# Fitting an antibody to methionine–tRNA ligase

This antibody Fv covers a surface of methionine–tRNA ligase made mostly of loops, including an acidic turn, a stretch bearing glutamine and histidine, and an edge with exposed lysine and arginine.

Target sequence: MITYDDFKKLELRVAVIKEASFHPDADKLYVLKIDSGGTEKQLVAGIRQHYLPEELIGKQIIIIDNLEPKAVRGIMSNGMLLAASDEDGLSLICPDKPRKPGSTVK

Starting Fv: VH: EVQLEESGPELVRPGTSVKISCKASGYTSIYSIIGWVKQRPGHGFEWIGDISARTGFITNNEKFRGKAILTADTSSSTAYMQLSSLTSEDSAVYFCARDVTSEGPLAYWGQGTSVTVSS VL: DIVLTQAAFSNPVTLGASASISCRSSKSVVEYPGKTLLYWYLQKPGQSPQLLIYQASNRFSGAPDRFSGSGSGTDFTLRISRVEAEDVGVYYCAQDYDTPITFGGGTKLEIK

Predicted structure:
Amino acid sequence: MITYDDFKKLELRVAVIKEASFHPDADKLYVLKIDSGGTEKQLVAGIRQHYLPEELIGKQIIIIDNLEPKAVRGIMSNGMLLAASDEDGLSLICPDKPRKPGSTVK
Amino acid sequence: EVQLEESGPELVRPGTSVKISCKASGYTSIYSIIGWVKQRPGHGFEWIGDISARTGFITNNEKFRGKAILTADTSSSTAYMQLSSLTSEDSAVYFCARDVTSEGPLAYWGQGTSVTVSS
Amino acid sequence: DIVLTQAAFSNPVTLGASASISCRSSKSVVEYPGKTLLYWYLQKPGQSPQLLIYQASNRFSGAPDRFSGSGSGTDFTLRISRVEAEDVGVYYCAQDYDTPITFGGGTKLEIK
């Protein structure tokens, strides 16, 4: 079990996808540019088989904004989007109604 | 339980085409990714490609470009592979398989469809 | 294409003994630390392949707990503790790091 103090360590935020391009070295990865409230960030996400680029542009998502950056197949990812999956598919976690980019999640 | 049922064995002549079906039973196939794999003695397994039923996105093995055409029909929960311009090199068992998202590709396999190309 | 090389033949094993099957990849299949895109399949005689291990070390649903996967980067091992008669078949590694997905040549497990 985790405590509320553990949960508070996560900086969960609303972000909007501004650009989606294919990872140059991996067919199943996108390189996403996102706006998380005045900061443009880059994410690498393995959702290529589940979303077309035109479905992503302008979409609001939830990210972990303070995750340690890591290289994914040679490209830096600065954060992580949230997705739910089951046996059959994957769905991005989004606000139910639009909110300002950078809005906090509690 | 998810099951994939492939169409029956095919005995066909060189130069013709064949279309193999792969019908998913169980809960849902609308979001499934269905892959196709060729097995011949002495050649092991060769992945042909896959198709996302939801988006229509197809990933092909370049070696099978022009040979195999992948389609899917979500209303009948069926994926298809059409093999064209058949030669003896196309004689094989062809499997369909679906992924399990976040775990891996080719997780559940059909029973295989034997294709024999003879003159 | 990524080439996966398996030991072509395992020694026949006594029922109840342990077995190990190796797979070597021509390049690293690690997408990032903690996610390794290597898979193990078993094809029993007359049957379709079945997924045993996903992402190098995770047992797929229904795989007996006597199967375990390990390895790093390019070198991988499938271990079978207490081999049973039902374990007979050909074991294949596969990778989903690059397109196309590729398979090893297979390693046949035999009981003596």

Every structure and outcome here is a computed prediction, plausible but never measured. H: and L: mark the binder's heavy and light chains, and target residues have no prefix. Numbering runs sequentially along each chain, without an antibody scheme. Each mutant is made from the baseline, the best design so far, and compared with it.

## CDR-H2 and CDR-H3

Problem: What do H:F57->L and H:T101->V do to the starting design?

Solution: Predicted binding is improved, and this mutant becomes the baseline. In CDR-H2, leucine retains the contact with R48 and adds Q49. In CDR-H3, valine keeps G89, trades S85 and L90 for H50 and D88, and forms a backbone hydrogen bond with E87. Aliphatic side chains may fit better, but neither change is isolated.

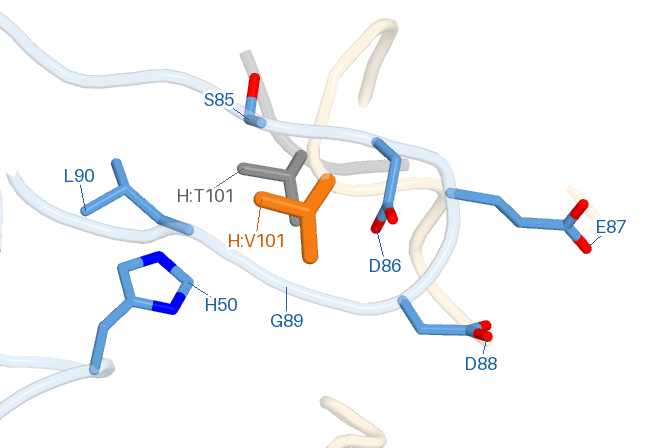
H:T101->V, with the old side chain gray, the new one orange, and target residues H50 and S85–L90 blue. Each close-up shows one of several predicted models, with close polar atoms joined by dashes; only those that persist from model to model count as bonds in the text.

Problem: How do the conservative changes H:T55->S and L:D98->E fare?

Solution: They are predicted to impair binding. Serine keeps threonine's hydrogen bond to the Q49 backbone, but its packing shrinks from Q49–L52 to L52 alone. In CDR-L3, the longer glutamate loses aspartate's salt bridge with R73. Either loss could matter.

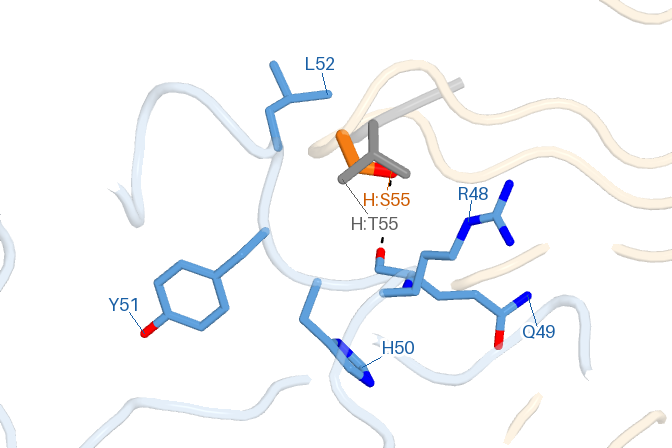
H:T55->S beside target residues R48–L52.

Problem: What follows from H:S102->T with L:Y32->F?

Solution: Predicted binding is reduced. H:S102 rests against S85 and D86 and hydrogen-bonds to the D86 backbone, whereas threonine keeps only S85. Neither ring at L:32 holds a lasting contact, so the added branch in CDR-H3 is the likelier cause.

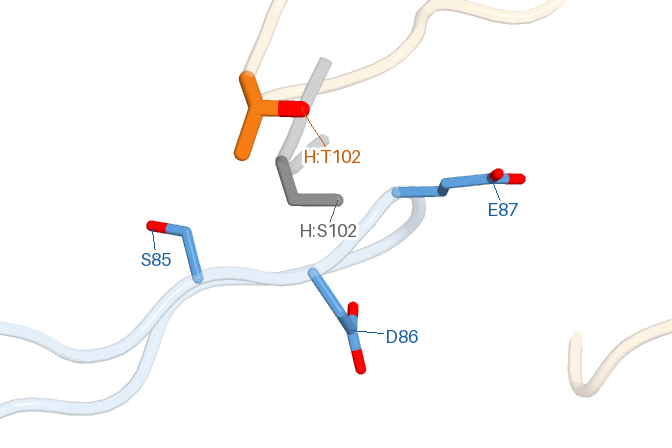
H:S102->T near target S85, D86 and E87.

## Around Q49 and the neighbouring charges

Problem: Do H:T55->V and L:E31->A make a difference?

Solution: Predicted binding is unchanged. Valine, shaped like threonine, preserves the packing along Q49–L52 without the hydrogen bond, suggesting that this bond is dispensable. In CDR-L1, alanine gives up only a glancing contact with K70.

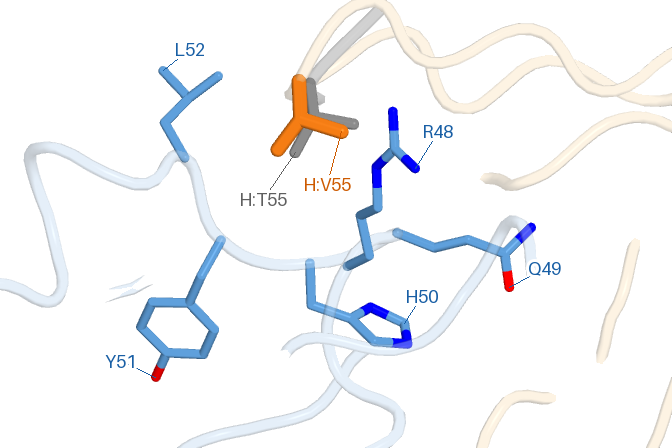
H:T55->V against target residues R48–L52.

Problem: What about H:R54->Y and H:T59->V, both in CDR-H2?

Solution: The pair leaves predicted binding about level. Arginine's salt bridge with E55 and hydrogen bond to the H50 backbone disappear, but tyrosine lies against E55 and hydrogen-bonds to it, perhaps compensating. Valine keeps D27 and loses K28.

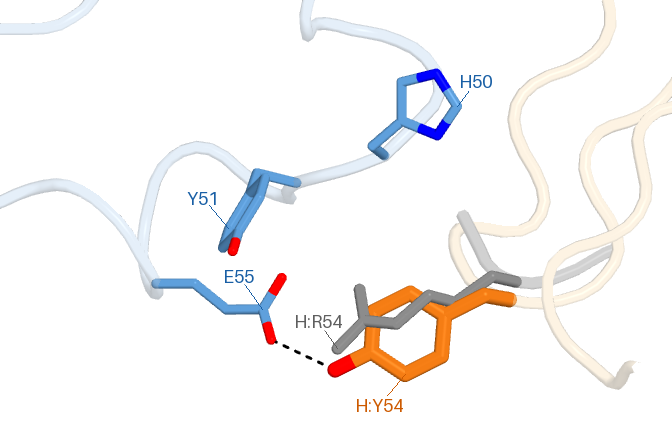
H:R54->Y with target H50, Y51 and E55.

Problem: How does the baseline respond to H:R98->L and L:E31->D?

Solution: Predicted binding holds steady. Leucine forfeits CDR-H3's salt bridges with E87 and D88, but H:Y27 gains hydrogen bonds to that acidic loop, which may offset the loss. Shortening L:E31 removes just its faint touch on K70.

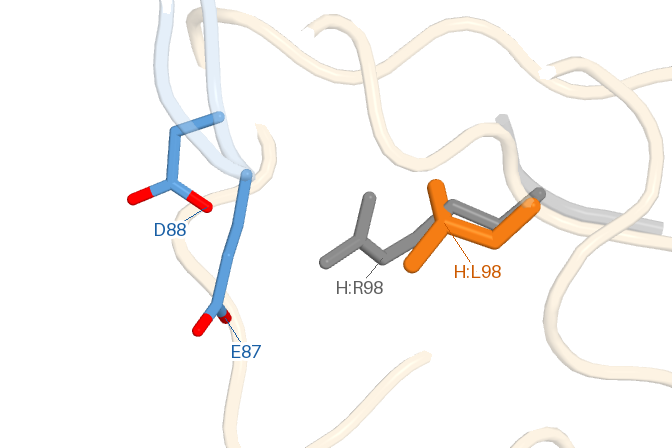
H:R98->L near target E87 and D88.

Problem: What happens when H:T55->V comes with H:I33->L?

Solution: Predicted binding is essentially unaffected. Leucine in CDR-H1 meets Q49 as isoleucine does, and valine again covers Q49–L52. Both changes roughly conserve size, which probably explains the tolerance.

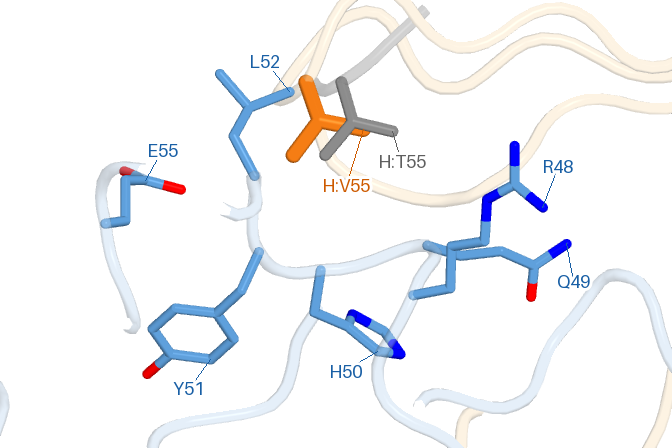
H:T55->V with target R48–L52 and E55.

Problem: Where do H:T55->N and L:Y32->D lead?

Solution: There is no clear shift in predicted binding. Asparagine retains only L52 from threonine's contacts. Meanwhile, aspartate replaces a disengaged tyrosine, touching V72 and forming a salt bridge with K70. The loss and gain may cancel.

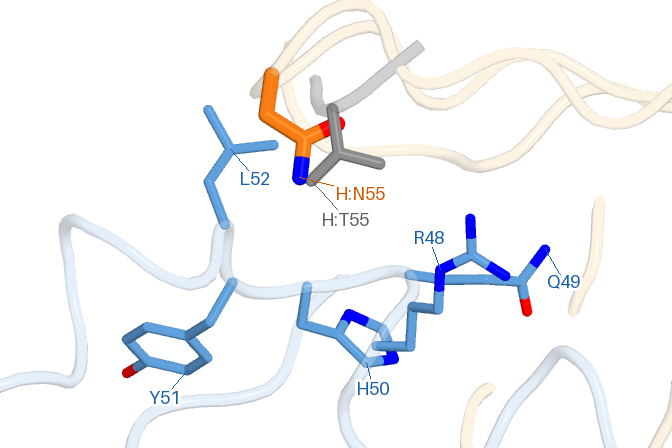
H:T55->N alongside target residues R48–L52.

Problem: What comes of the reversion H:L57->F together with H:P105->D?

Solution: Predicted binding is unchanged. Phenylalanine reaches R48 and Q49 just as leucine does, while aspartate in CDR-H3 merely grazes K28, where proline has no stable contact. This hints that H:T101->V matters more in the first mutant, though the accompanying change clouds the comparison.

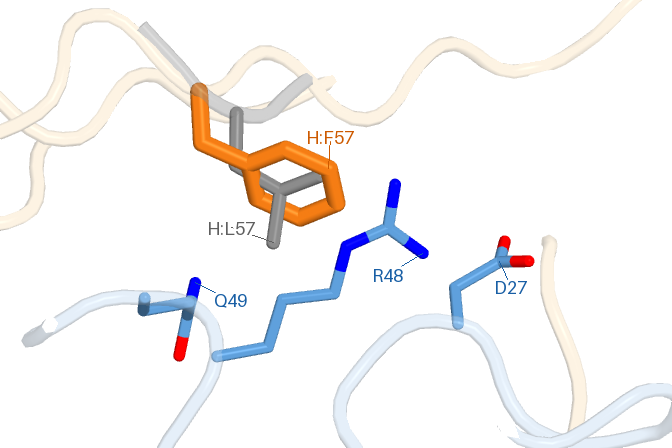
H:L57->F near target D27, R48 and Q49.

Problem: How do H:L57->V and L:D96->T compare with the baseline?

Solution: They roughly match it in predicted binding. The shorter valine keeps R48 but loses Q49, and threonine in CDR-L3 drops a marginal contact with K28. H:57 seems to accept hydrophobic side chains of several sizes.

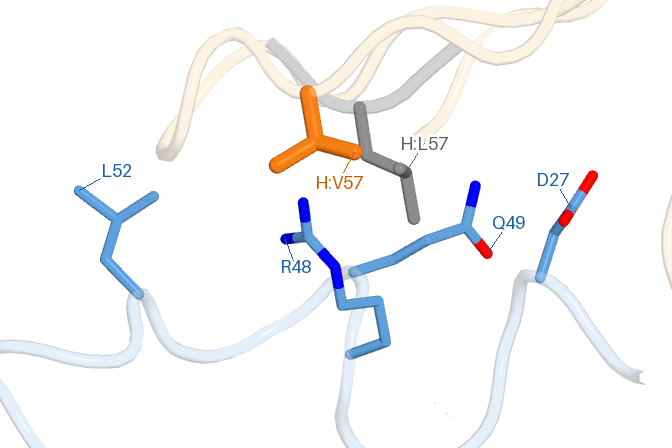
H:L57->V with target D27, R48, Q49 and L52.

Problem: What is the effect of H:I33->K with H:R54->F?

Solution: This mutant is predicted to impair binding. Lysine keeps the packing on Q49 and adds a hydrogen bond, though placing a charge there may be costly. Phenylalanine loses arginine's bonds to E55 and the H50 backbone, only brushing H50. Unlike the earlier tyrosine, it has no hydroxyl to offer E55, which may explain the difference.

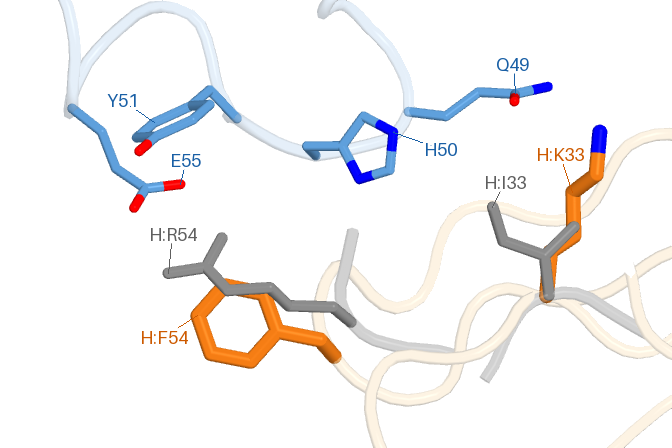
H:I33->K and H:R54->F with target Q49–Y51 and E55.

## CDR-L1 and the Q49–L52 stretch

Problem: What do L:V30->E and L:T36->S do in CDR-L1?

Solution: They are predicted to improve binding, and both enter the baseline. Neither position contacts the target consistently, before or after, so direct contacts do not explain the result. Elsewhere, H:V101 regains S85 and L90, H:D50 exchanges a salt bridge with K28 for a hydrogen bond to Q49, and H:T55 loses its hydrogen bond.

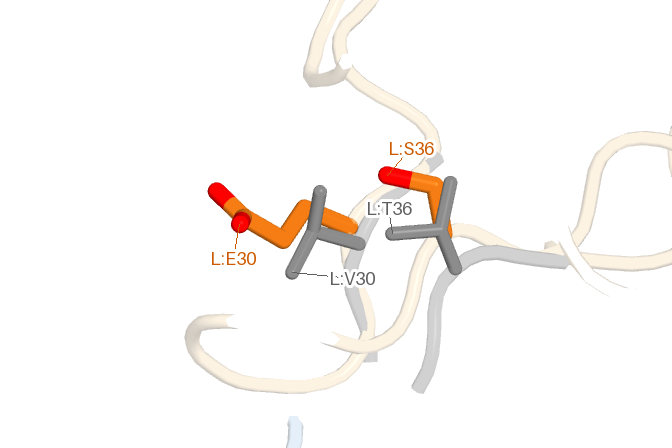
L:V30->E and L:T36->S, with the parent binder laid onto the mutant's pose and no target residue close enough to draw.

Problem: How does H:T55->V fare alongside H:S52->A?

Solution: Predicted binding is improved, and both changes are carried forward. Alanine replaces serine's hydrogen bond to the Q49 backbone with packing against that residue, while valine adds Q49 to threonine's contacts with H50–L52. Since H:T55->V brings no net gain in earlier pairings, the benefit may come from alanine or from a nonpolar patch they form together in this baseline.

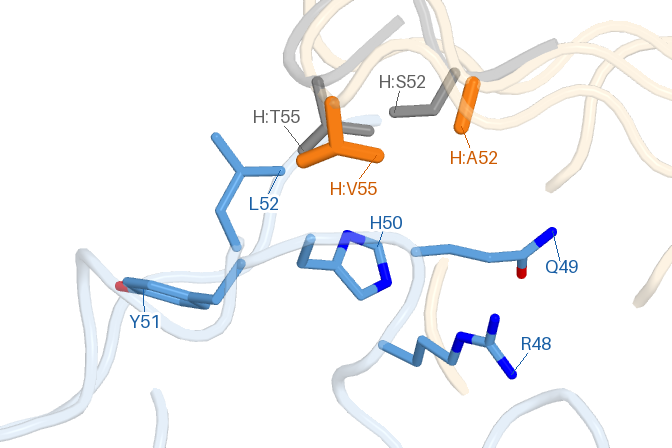
H:T55->V and H:S52->A beside target residues R48–L52.

## The acidic loop and the K70–R73 edge

Problem: What results from H:Y27->D and H:R98->D?

Solution: Predicted binding is sharply reduced, and the binder can no longer be placed reliably on the target. In the baseline, H:Y27 skims D86 and D88, while H:R98 forms salt bridges with E87 and D88. Because leucine is tolerated at H:98, repulsion between the new aspartates and this acidic loop is a likelier explanation than lost salt bridges alone.

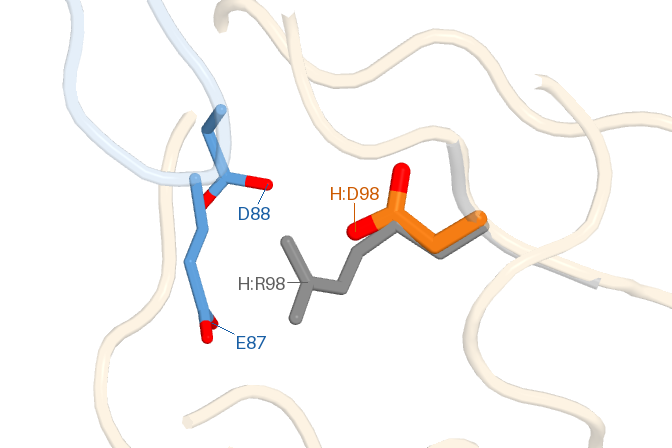
H:R98->D near target E87 and D88, with the mutant laid onto its parent's pose.

Problem: What do the size changes H:Y31->W and L:Y32->V bring?

Solution: They reduce predicted binding. In CDR-H1, tryptophan contacts D88 in place of tyrosine's G89. In CDR-L1, valine keeps V72 but no longer reaches K70. Added bulk, lost reach or both could be responsible.

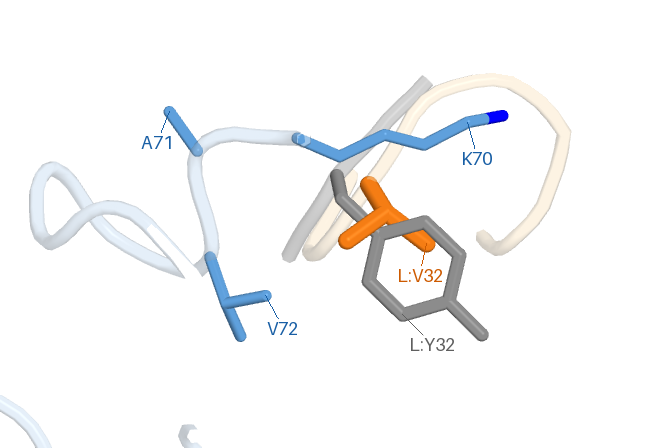
L:Y32->V beside target K70, A71 and V72.

Problem: What happens with H:D99->H and L:D98->T?

Solution: The changes are predicted to impair binding. H:D99 in CDR-H3 only grazes Q49, E87 and D88, and histidine grazes E87 alone. The clearer loss is L:D98's salt bridge with R73. The glutamate mutant loses it too, pointing to a need for both aspartate's charge and its length.

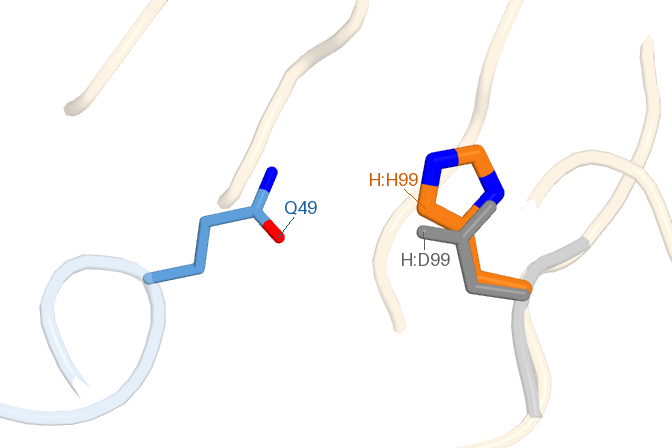
H:D99->H near target Q49.

Problem: How do H:Y27->H and L:E31->Y turn out?

Solution: Predicted binding is reduced. Tyrosine keeps glutamate's packing on V72 and R73 and adds L29, but the backbone hydrogen bond with R73 disappears, perhaps because the ring displaces the loop. Histidine stays peripheral near D88, while H:Y31 loses G89, so either change could contribute.

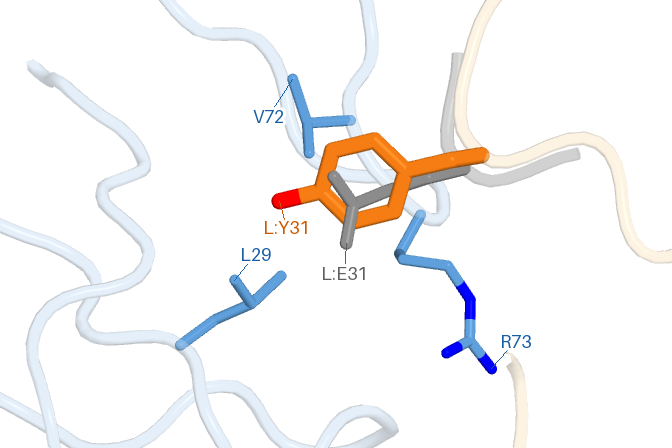
L:E31->Y with target L29, V72 and R73.

## The whole interface

The best design carries H:S52->A, H:T55->V, H:F57->L, H:T101->V, L:V30->E and L:T36->S. Its predicted binding is greatly improved over the start, and its interface is modelled with confidence.

Final Fv: VH: EVQLEESGPELVRPGTSVKISCKASGYTSIYSIIGWVKQRPGHGFEWIGDIAARVGLITNNEKFRGKAILTADTSSSTAYMQLSSLTSEDSAVYFCARDVVSEGPLAYWGQGTSVTVSS VL: DIVLTQAAFSNPVTLGASASISCRSSKSVEEYPGKSLLYWYLQKPGQSPQLLIYQASNRFSGAPDRFSGSGSGTDFTLRISRVEAEDVGVYYCAQDYDTPITFGGGTKLEIK

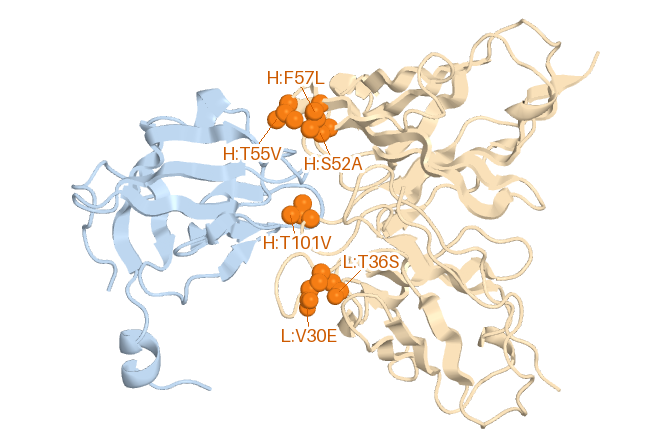
The final complex, with the target pale blue, the binder pale orange and the changed side chains as orange spheres.

Because every mutant pairs changes, preferences at single positions remain inferences. Along Q49–L52, the predictions favor nonpolar packing from H:I33, H:A52, H:V55 and H:L57, with a hydrogen-bond donor such as arginine or tyrosine at H:54 facing E55.

At the acidic loop, they favor valine at H:101 and serine at H:102, with H:S32, H:R98 and H:Y108 supplying polar partners for E87 and D88. On the light chain, they favor aspartate at L:98 against R73, a side chain at L:32 that reaches K70, and a residue at L:31 that permits the backbone bond to R73. L:E30 and L:S36 appear to help indirectly.

The predictions argue most strongly against placing acids at H:27 and H:98 together. They also discourage breaking the R73 salt bridge, leaving E55 without a polar partner, and adding bulk at H:31, H:102 or L:31.